The target is a DUF2383 domain-containing protein from Sphingobacterium.

Target sequence: MENNINNPEIINDIIKINNDRIEGYKKAIELAHNHGLHELEPDFRKYVDQSQSFIADLTPYMELEGKEPTDGTMLSGKLFRAWMGIKVNVTGNDKKSLLESCEKGEDAFKATYKKVLEENTDELTPNVKNVLTMQLNKQLEAHDNIKMLRDNASL

Starting minibinder sequence: LAEQLAEAERQIDDLLAEIRRHVAEVQAAPGMSEEERAEDRARYERMAVEMDALLDLLNYLYLDYRMQERRERHGGRHGRHGRQ

Predicted starting complex, target first:
């Protein structure tokens, strides 16, 4: 199957939420460091790397359409990161608060991927849909790990 | 949809400023009674729930706005172009 045409604007929406996820986990690493939560940093760095890998997997499809991948983020993501910083500083359980924010960020990622896959079926090739489905499945594993870490921090 | 998005942004900015102000006031007031601490915590928690809800709304409105914008360019005006 050759020459399927993707809408690069849709792929860039996915790249944008990955940029938000990268910046979110970079902020989480900063907060973890400043609050002595160093045990979380390896997991957070792993998820930065994961979203960088997701973008790299999509970049060839952007280039086939003569477009560059966006380096932008969503306004909601910027506001979310500001709010995350405030919550960690005012809570009595900074580890739980940080992980709750990460888990909520993973919810937004999941919602974006699901919305794209469900509502743009005519504008993405089967190959890209398979890539996005595989990426979402990997992110759901990260999401479950964050939930587990959060639940353990509540004890 | 664009107008709803701008309203959500404005509400978030206003609430974020209010939360920052509240946090600064609490941190500057050592020696509060237990009743005052409980009232401050409850106020903060109500604002936090509202902030989470507004951020969810903003994200939802933004995604719908992007989809509507794309449909208008591709469905109504045919996104030709270029090469077409």
């Amino acid at each position: 199957m050759e020459n399927n045409i993707n809408n690069p604007e849709i792929i860039n929406d996915i790249i944008k939420i990955n940029n938000d996820r990268i910046e979110g986990y970079k902020k989480a690493i900063e907060l973890a460091h400043n609050h002595g939560l160093h045990e979380l940093e390896p997991d957070f760095r792993k998820y930065v790397d994961q979203s960088q890998s997701f973008i790299a997997d999509l970049t060839p499809y952007m280039e086939l359409e003569g477009k560059e991948p966006t380096d932008g983020t969503m306004l909601s993501g910027k506001l979310f990161r500001a709010w995350m910083g405030i919550k960690v500083n005012v809570t009595g359980n900074d580890k739980k608060s940080l992980l709750e924010s990460c888990e909520k960020g993973e919810d937004a990622f999941k919602a974006t991927y699901k919305k794209v896959l469900e509502e743009n079926t005519d504008e993405l090739t089967p190959n890209v849909k398979n890539v996005l489905t595989m990426q979402l499945n990997k992110q759901l594993e990260a999401h479950d790990n964050i939930k587990m870490l959060r639940d353990n921090a509540s004890l | 949809l664009a107008e709803q998005l701008a309203e959500a942004e404005r509400q978030i900015d206003d609430l974020l400023a209010e939360i920052r102000r509240h946090v600064a006031e609490v941190q500057a007031a050592p020696g509060m009674s237990e009743e005052e601490r409980a009232e401050d915590r409850a106020r903060y928690e109500r604002m936090a729930v509202e902030m989470d809800a507004l951020l969810d709304l903003l994200n939802y409105l933004y995604l719908d706005y992007r989809m509507q914008e794309r449909r208008e360019r591709h469905g109504g005006r045919h996104g030709r172009h270029g090469r077409q």

All structures and binding effects described here are computed predictions, and none has been measured in the laboratory.

The first candidate is I19Y, in the binder's first helix, where Ile19 rests against the target's Trp83. It is predicted to fall far short of the running best, here the starting design. No reliable bound arrangement emerges, so the cause is uncertain, but tyrosine may be too bulky for the space beside the tryptophan.

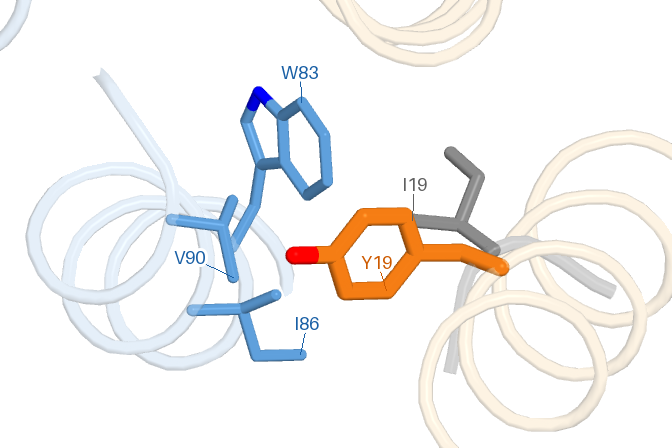
I19Y, with the old side chain in gray, the new one in orange and target residues Trp83, Ile86 and Val90 in blue. Here and below, any dashes link polar atoms that lie close in one sampled model; only those that persist from model to model count as bonds in the text.

D52M alters the second helix, where Asp52 hydrogen-bonds to the target's Trp83, forms a salt bridge with its Lys87 and touches its Lys104. Predicted binding deteriorates sharply, and the binder cannot be placed with confidence. Methionine has no charge and is a poor hydrogen-bond acceptor, so it probably cannot replace these polar interactions.

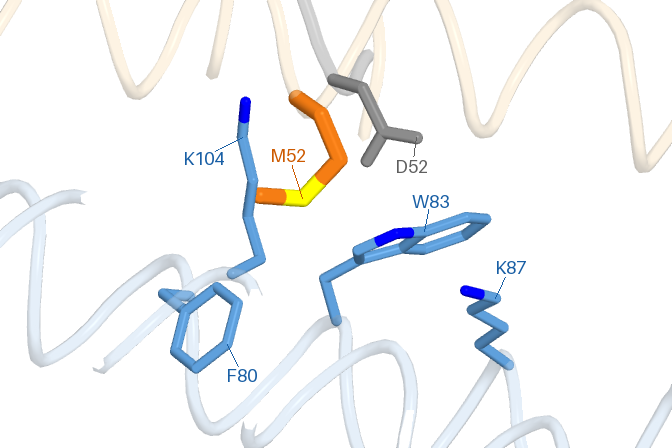
D52M beside target residues Phe80, Trp83, Lys87 and Lys104.

L55Q replaces a second-helix leucine nestled among the target's Leu79, Phe80 and Trp83. This variant is expected to bind far less strongly. It yields no dependable complex, plausibly because burying a polar amide in such a hydrophobic patch is costly.

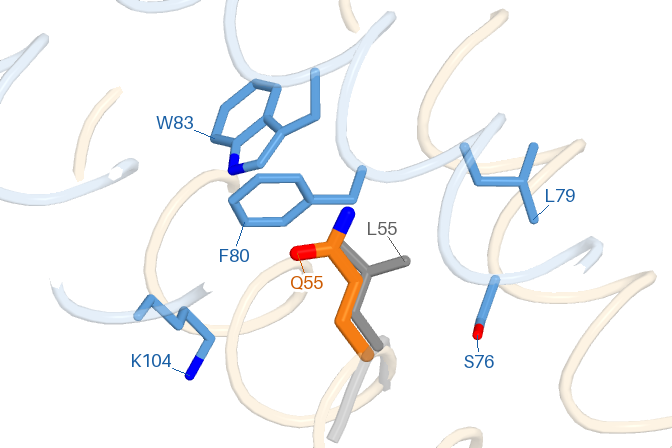
L55Q among target residues Ser76, Leu79, Phe80 and Trp83.

Y44F removes the hydroxyl from Tyr44, which lies in the second helix against the target's Trp83 and Val90. Binding is expected to stay level with the running best, and the substitution is not kept. Phenylalanine retains both partners, suggesting that the hydroxyl adds little. Elsewhere, binder Leu16 parts from target Ile86 and binder Asp56 from target Lys104, at no evident cost.

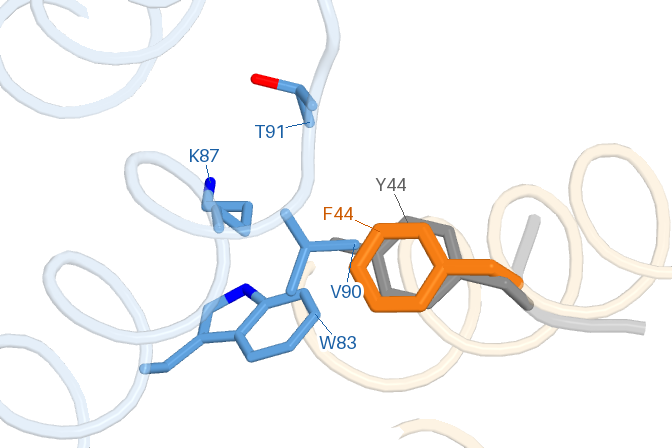
Y44F with target residues Trp83, Lys87, Val90 and Thr91.

R70E reverses a charge late in the second helix, where Arg70 lies along the target's Glu9 and Ile10 and forms a salt bridge with its Asp13. The predicted outcome is essentially no change, so arginine stays. Glu70 still touches target Ile10 and hydrogen-bonds to target Asn7, while binder Met67 and Arg73 lose contact with target Glu119 and Glu9, respectively. The new hydrogen bond may offset some of these losses.

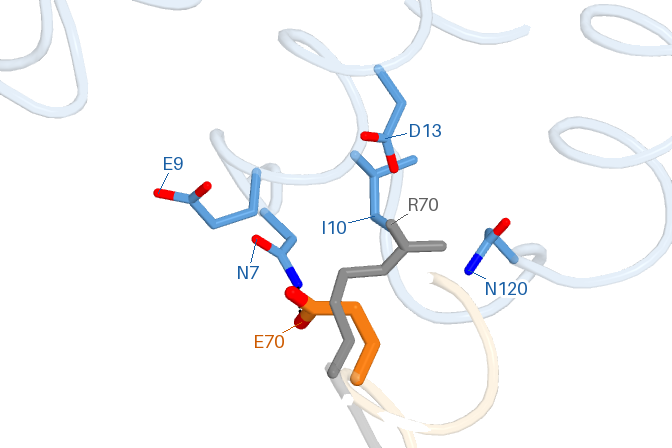
R70E near target residues Asn7, Glu9, Ile10 and Asp13.

M51Q changes another second-helix neighbor of the target's Trp83. In the predictions it underperforms the running best by a wide margin, and no convincing binding mode is found. Glutamine is close to methionine in size, which points to polarity against the tryptophan ring as the likely problem.

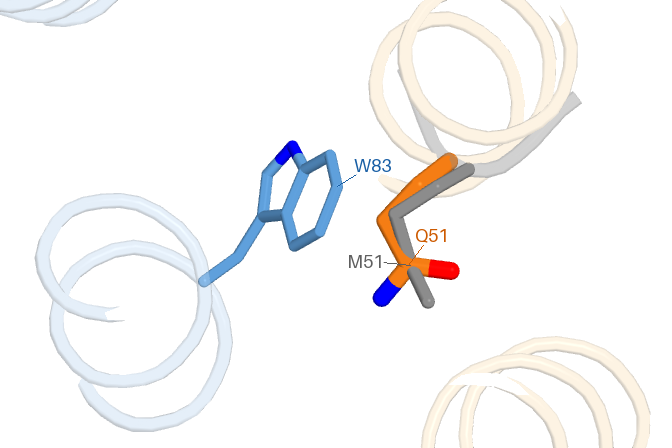
M51Q next to target residue Trp83.

I12R puts a long, charged side chain in the first helix, where Ile12 meets the target's Leu79. Modelled binding deteriorates. Arg12 still reaches that leucine, but binder Leu55 no longer does, and binder Leu16 and Arg20 come away from target Ile86. New contacts from binder Tyr62 to target Leu75 and binder Asp64 to target Lys115 apparently do not compensate. Accommodating arginine seems to disturb the surrounding hydrophobic packing.

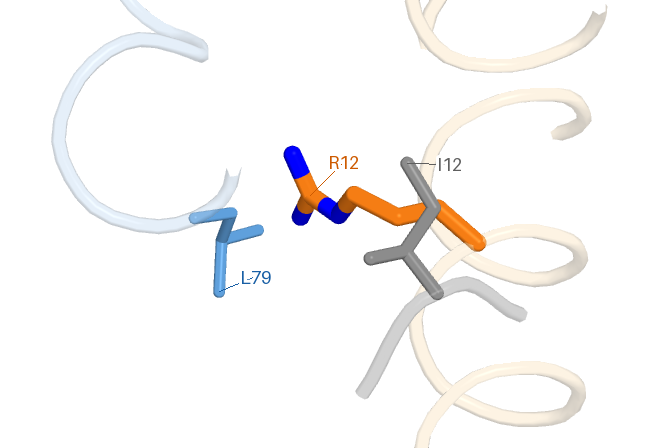
I12R next to target residue Leu79.

D52Q substitutes a longer, neutral amide for the aspartate that engages the target's Trp83, Lys87 and Lys104. The variant is predicted to bind much more weakly, and its position on the target is unresolved. Polarity alone appears insufficient here, with charge, length or both likely to matter.

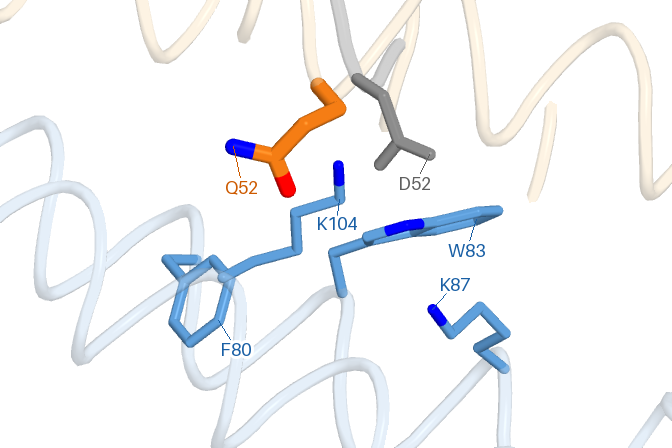
D52Q beside target residues Phe80, Trp83, Lys87 and Lys104.

H74N sits toward the end of the second helix, where His74 only grazes the target's Asn7 and Glu123. Binding is expected to hold level, and the running best is unchanged. Asn74 makes only a glancing contact with target Asn7, consistent with a peripheral position that contributes little.

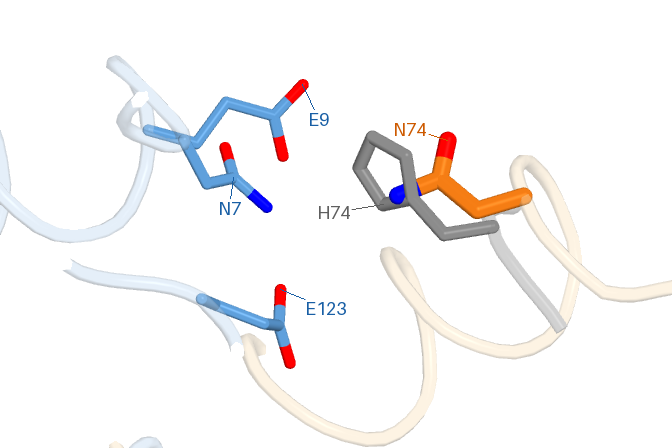
H74N with target residues Asn7, Glu9 and Glu123.

D52N keeps the shape of Asp52 but removes its charge, next to the target's Trp83, Lys87 and Lys104. The computed outcome is a loss of binding, though milder than with methionine or glutamine. Asn52 preserves the hydrogen bond to the tryptophan but loses both lysines, and binder Leu16 trades target Ile86 for target Trp83. Together, these variants suggest that a short polar side chain maintains the hydrogen bond and that negative charge adds further attraction.

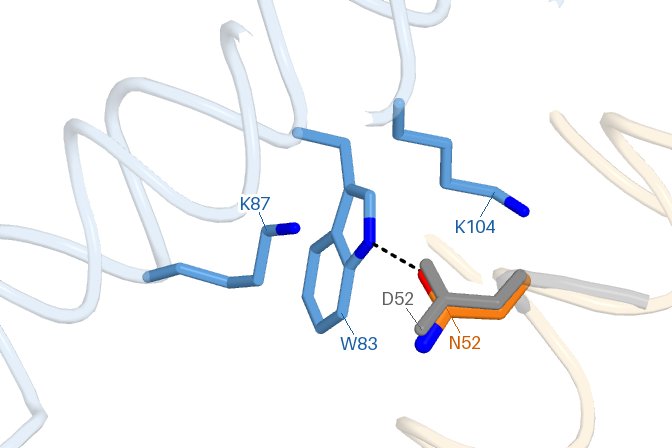
D52N beside target residues Trp83, Lys87 and Lys104.

D56E lengthens the second-helix acid that forms a salt bridge with the target's Lys104. It is predicted to match the running best and is not carried forward. Glu56 has no persistent partner on the target, so this particular bridge seems dispensable, at least while the position remains acidic.

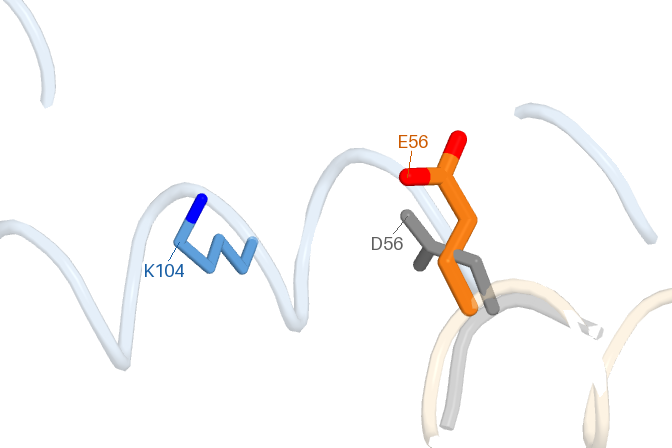
D56E next to target residue Lys104.

Y62W enlarges a second-helix aromatic residue that hydrogen-bonds to the target's Lys16 and leans on its Met74. Predicted binding improves, and this candidate becomes the running best. Trp62 gives up the hydrogen bond but lies against both Asp13 and Met74 of the target, while the bridge from binder Asp56 to target Lys104 lapses. The broader ring probably covers this surface well enough to outweigh those losses.

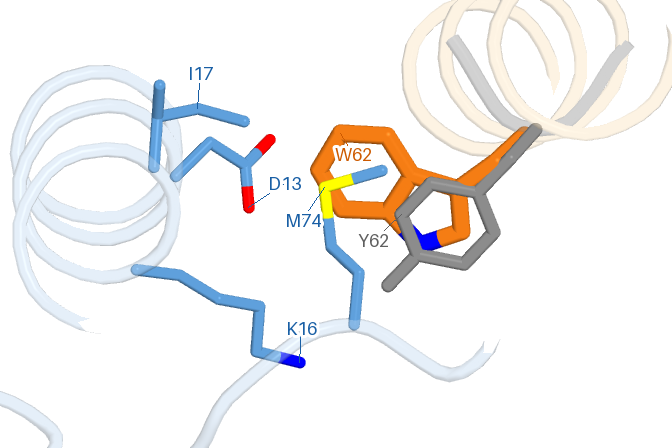
Y62W among target residues Asp13, Lys16, Ile17 and Met74.

H74L is made on the Y62W design, in which His74 has no lasting contact with the target. The variant is expected to bind about as strongly, so histidine stays. Leu74 just brushes target Glu123, and binder Arg70 gains a hydrogen bond to target Asn120. As with asparagine, the side chain seems too peripheral to make a difference.

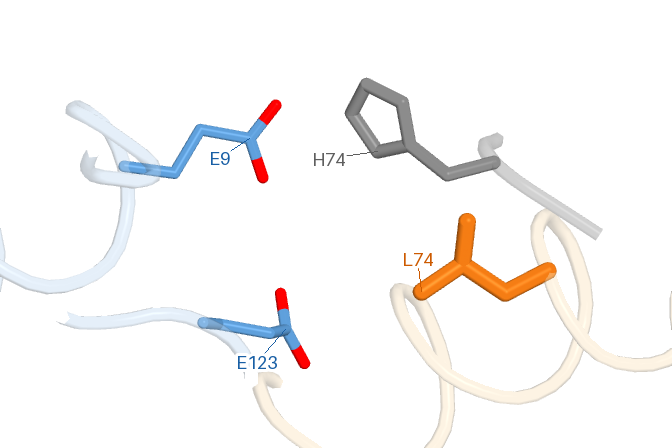
H74L with target residues Glu9 and Glu123.

Y44L puts a smaller, branched side chain in place of the ring that touches the target's Trp83 and Val90. Binding is expected to decrease relative to the running best. Leu44 loses the tryptophan and scarcely reaches the valine. The binder also shifts, pulling its Val23 off target Val90, although its Asp56 regains target Lys104. Since phenylalanine is tolerated, the reach and flat face of an aromatic ring are probably what this position needs.

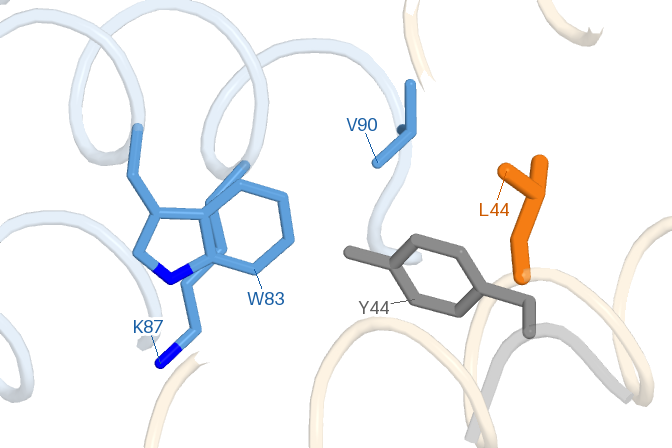
Y44L with target residues Trp83, Lys87 and Val90.

R70Y exchanges the arginine lying over the target's Glu9, Ile10 and Asp13 for a neutral aromatic residue. The predicted result is an improvement, and R70Y joins Y62W in the running best. Tyr70 keeps the packing and replaces the salt bridge to target Asp13 with a hydrogen bond. Salt bridges also form from binder Arg66 to target Glu9 and from binder Asp56 to target Lys104. With glutamate tolerated earlier, positive charge seems unnecessary here, and a rigid ring may seat this end of the helix better.

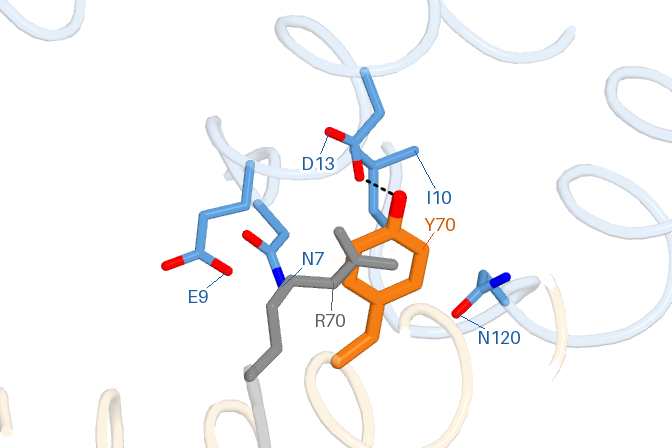
R70Y near target residues Asn7, Glu9, Ile10 and Asp13.

D56A removes the acid that is now paired again with the target's Lys104. It is predicted to underperform the running best. Ala56 makes no sustained contact, but neither does the tolerated Glu56, so contacts alone do not explain the difference. Negative charge near the lysine may help even without a fixed bridge, or the bridge may matter more in this version of the binder.

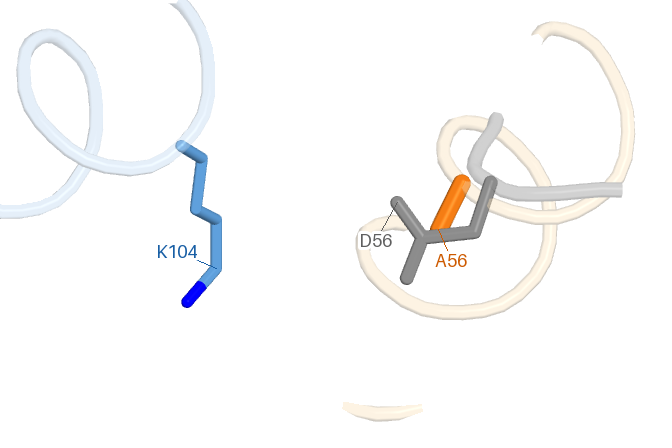
D56A next to target residue Lys104.

R20Q neutralizes a first-helix arginine that rests on the target's Ile86. Modelled binding remains comparable, and the substitution is set aside. Gln20 touches the same isoleucine, suggesting that the contact depends on the side chain's carbon stem more than on its charge.

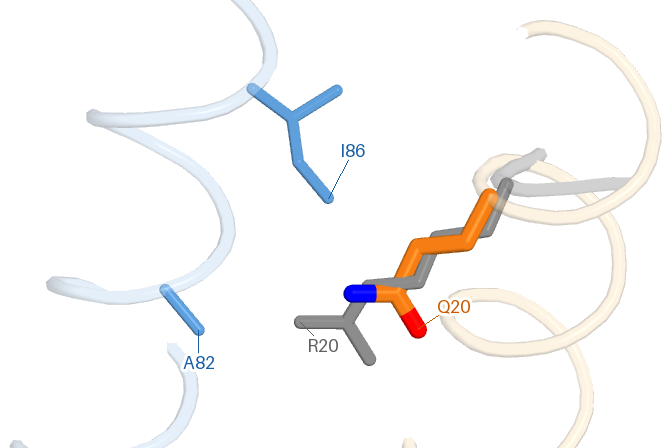
R20Q with target residues Ala82 and Ile86.

I12A trims the first-helix isoleucine that contacts the target's Leu79. This variant is predicted to bind more strongly and becomes the running best. Ala12 hardly reaches the target leucine, but binder Leu16 now settles against it, while binder Met67 leaves target Glu119. Given the loss with arginine, a small residue here may let its neighbors fit more closely.

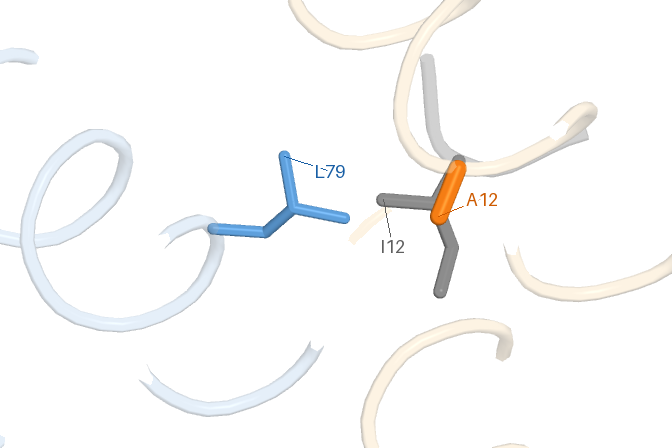
I12A next to target residue Leu79.

D64E extends a second-helix acid that, in the running best, only skims the target's Lys115. Binding is expected to stay about the same, so aspartate is retained. Glu64 forms a salt bridge with that lysine, and binder His74 moves its hydrogen bond from target Glu123 to target Asn7, which it also lies against. The bridge may gain little because water competes for both charges.

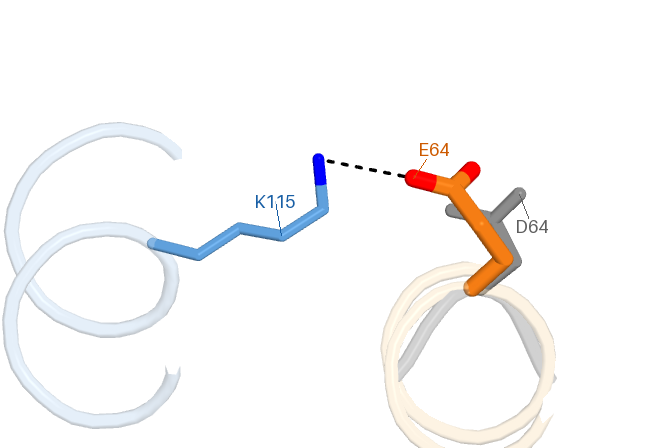
D64E next to target residue Lys115.

The best design overall combines I12A, Y62W and R70Y. It is predicted to bind far better than the start, and its interface is modelled with confidence.

Final sequence: LAEQLAEAERQADDLLAEIRRHVAEVQAAPGMSEEERAEDRARYERMAVEMDALLDLLNYLWLDYRMQEYRERHGGRHGRHGRQ

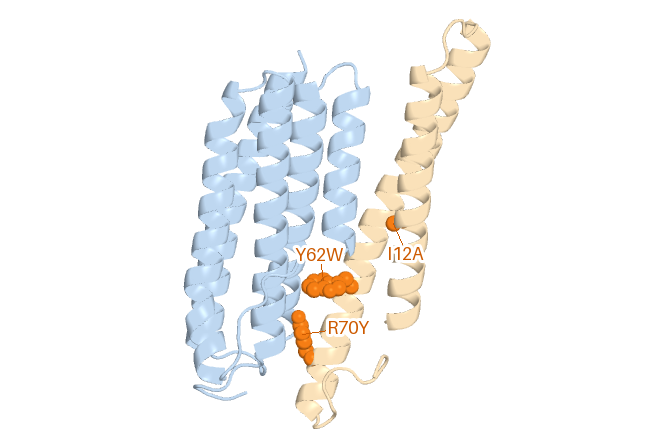
The final complex, with the target in pale blue, the binder in pale orange and the side chains changed by I12A, Y62W and R70Y as orange spheres.

The predictions favor a binder that surrounds the target's Trp83 and its neighbors Leu79, Phe80, Ile86 and Val90 with well-fitted hydrophobic side chains. On the binder, that means Ile19, Met51 and Leu55, supported by Leu16, with an aromatic ring at position 44 and a small residue at position 12. Binder Asp52 supplies the short, negatively charged group that suits target Trp83 and Lys87, and an acid is preferred at binder position 56, near target Lys104. Farther along the second helix, the favored residues are Trp62, against target Asp13, Ile17 and Met74, and Tyr70, against target Glu9, Ile10 and Asp13.

The predictions argue against tyrosine at binder position 19, glutamine at 51 or 55, arginine at 12, leucine at 44, and removing the charge at 52 or 56. Positions 20, 64 and 74 tolerate the substitutions tried, with no expected gain in binding.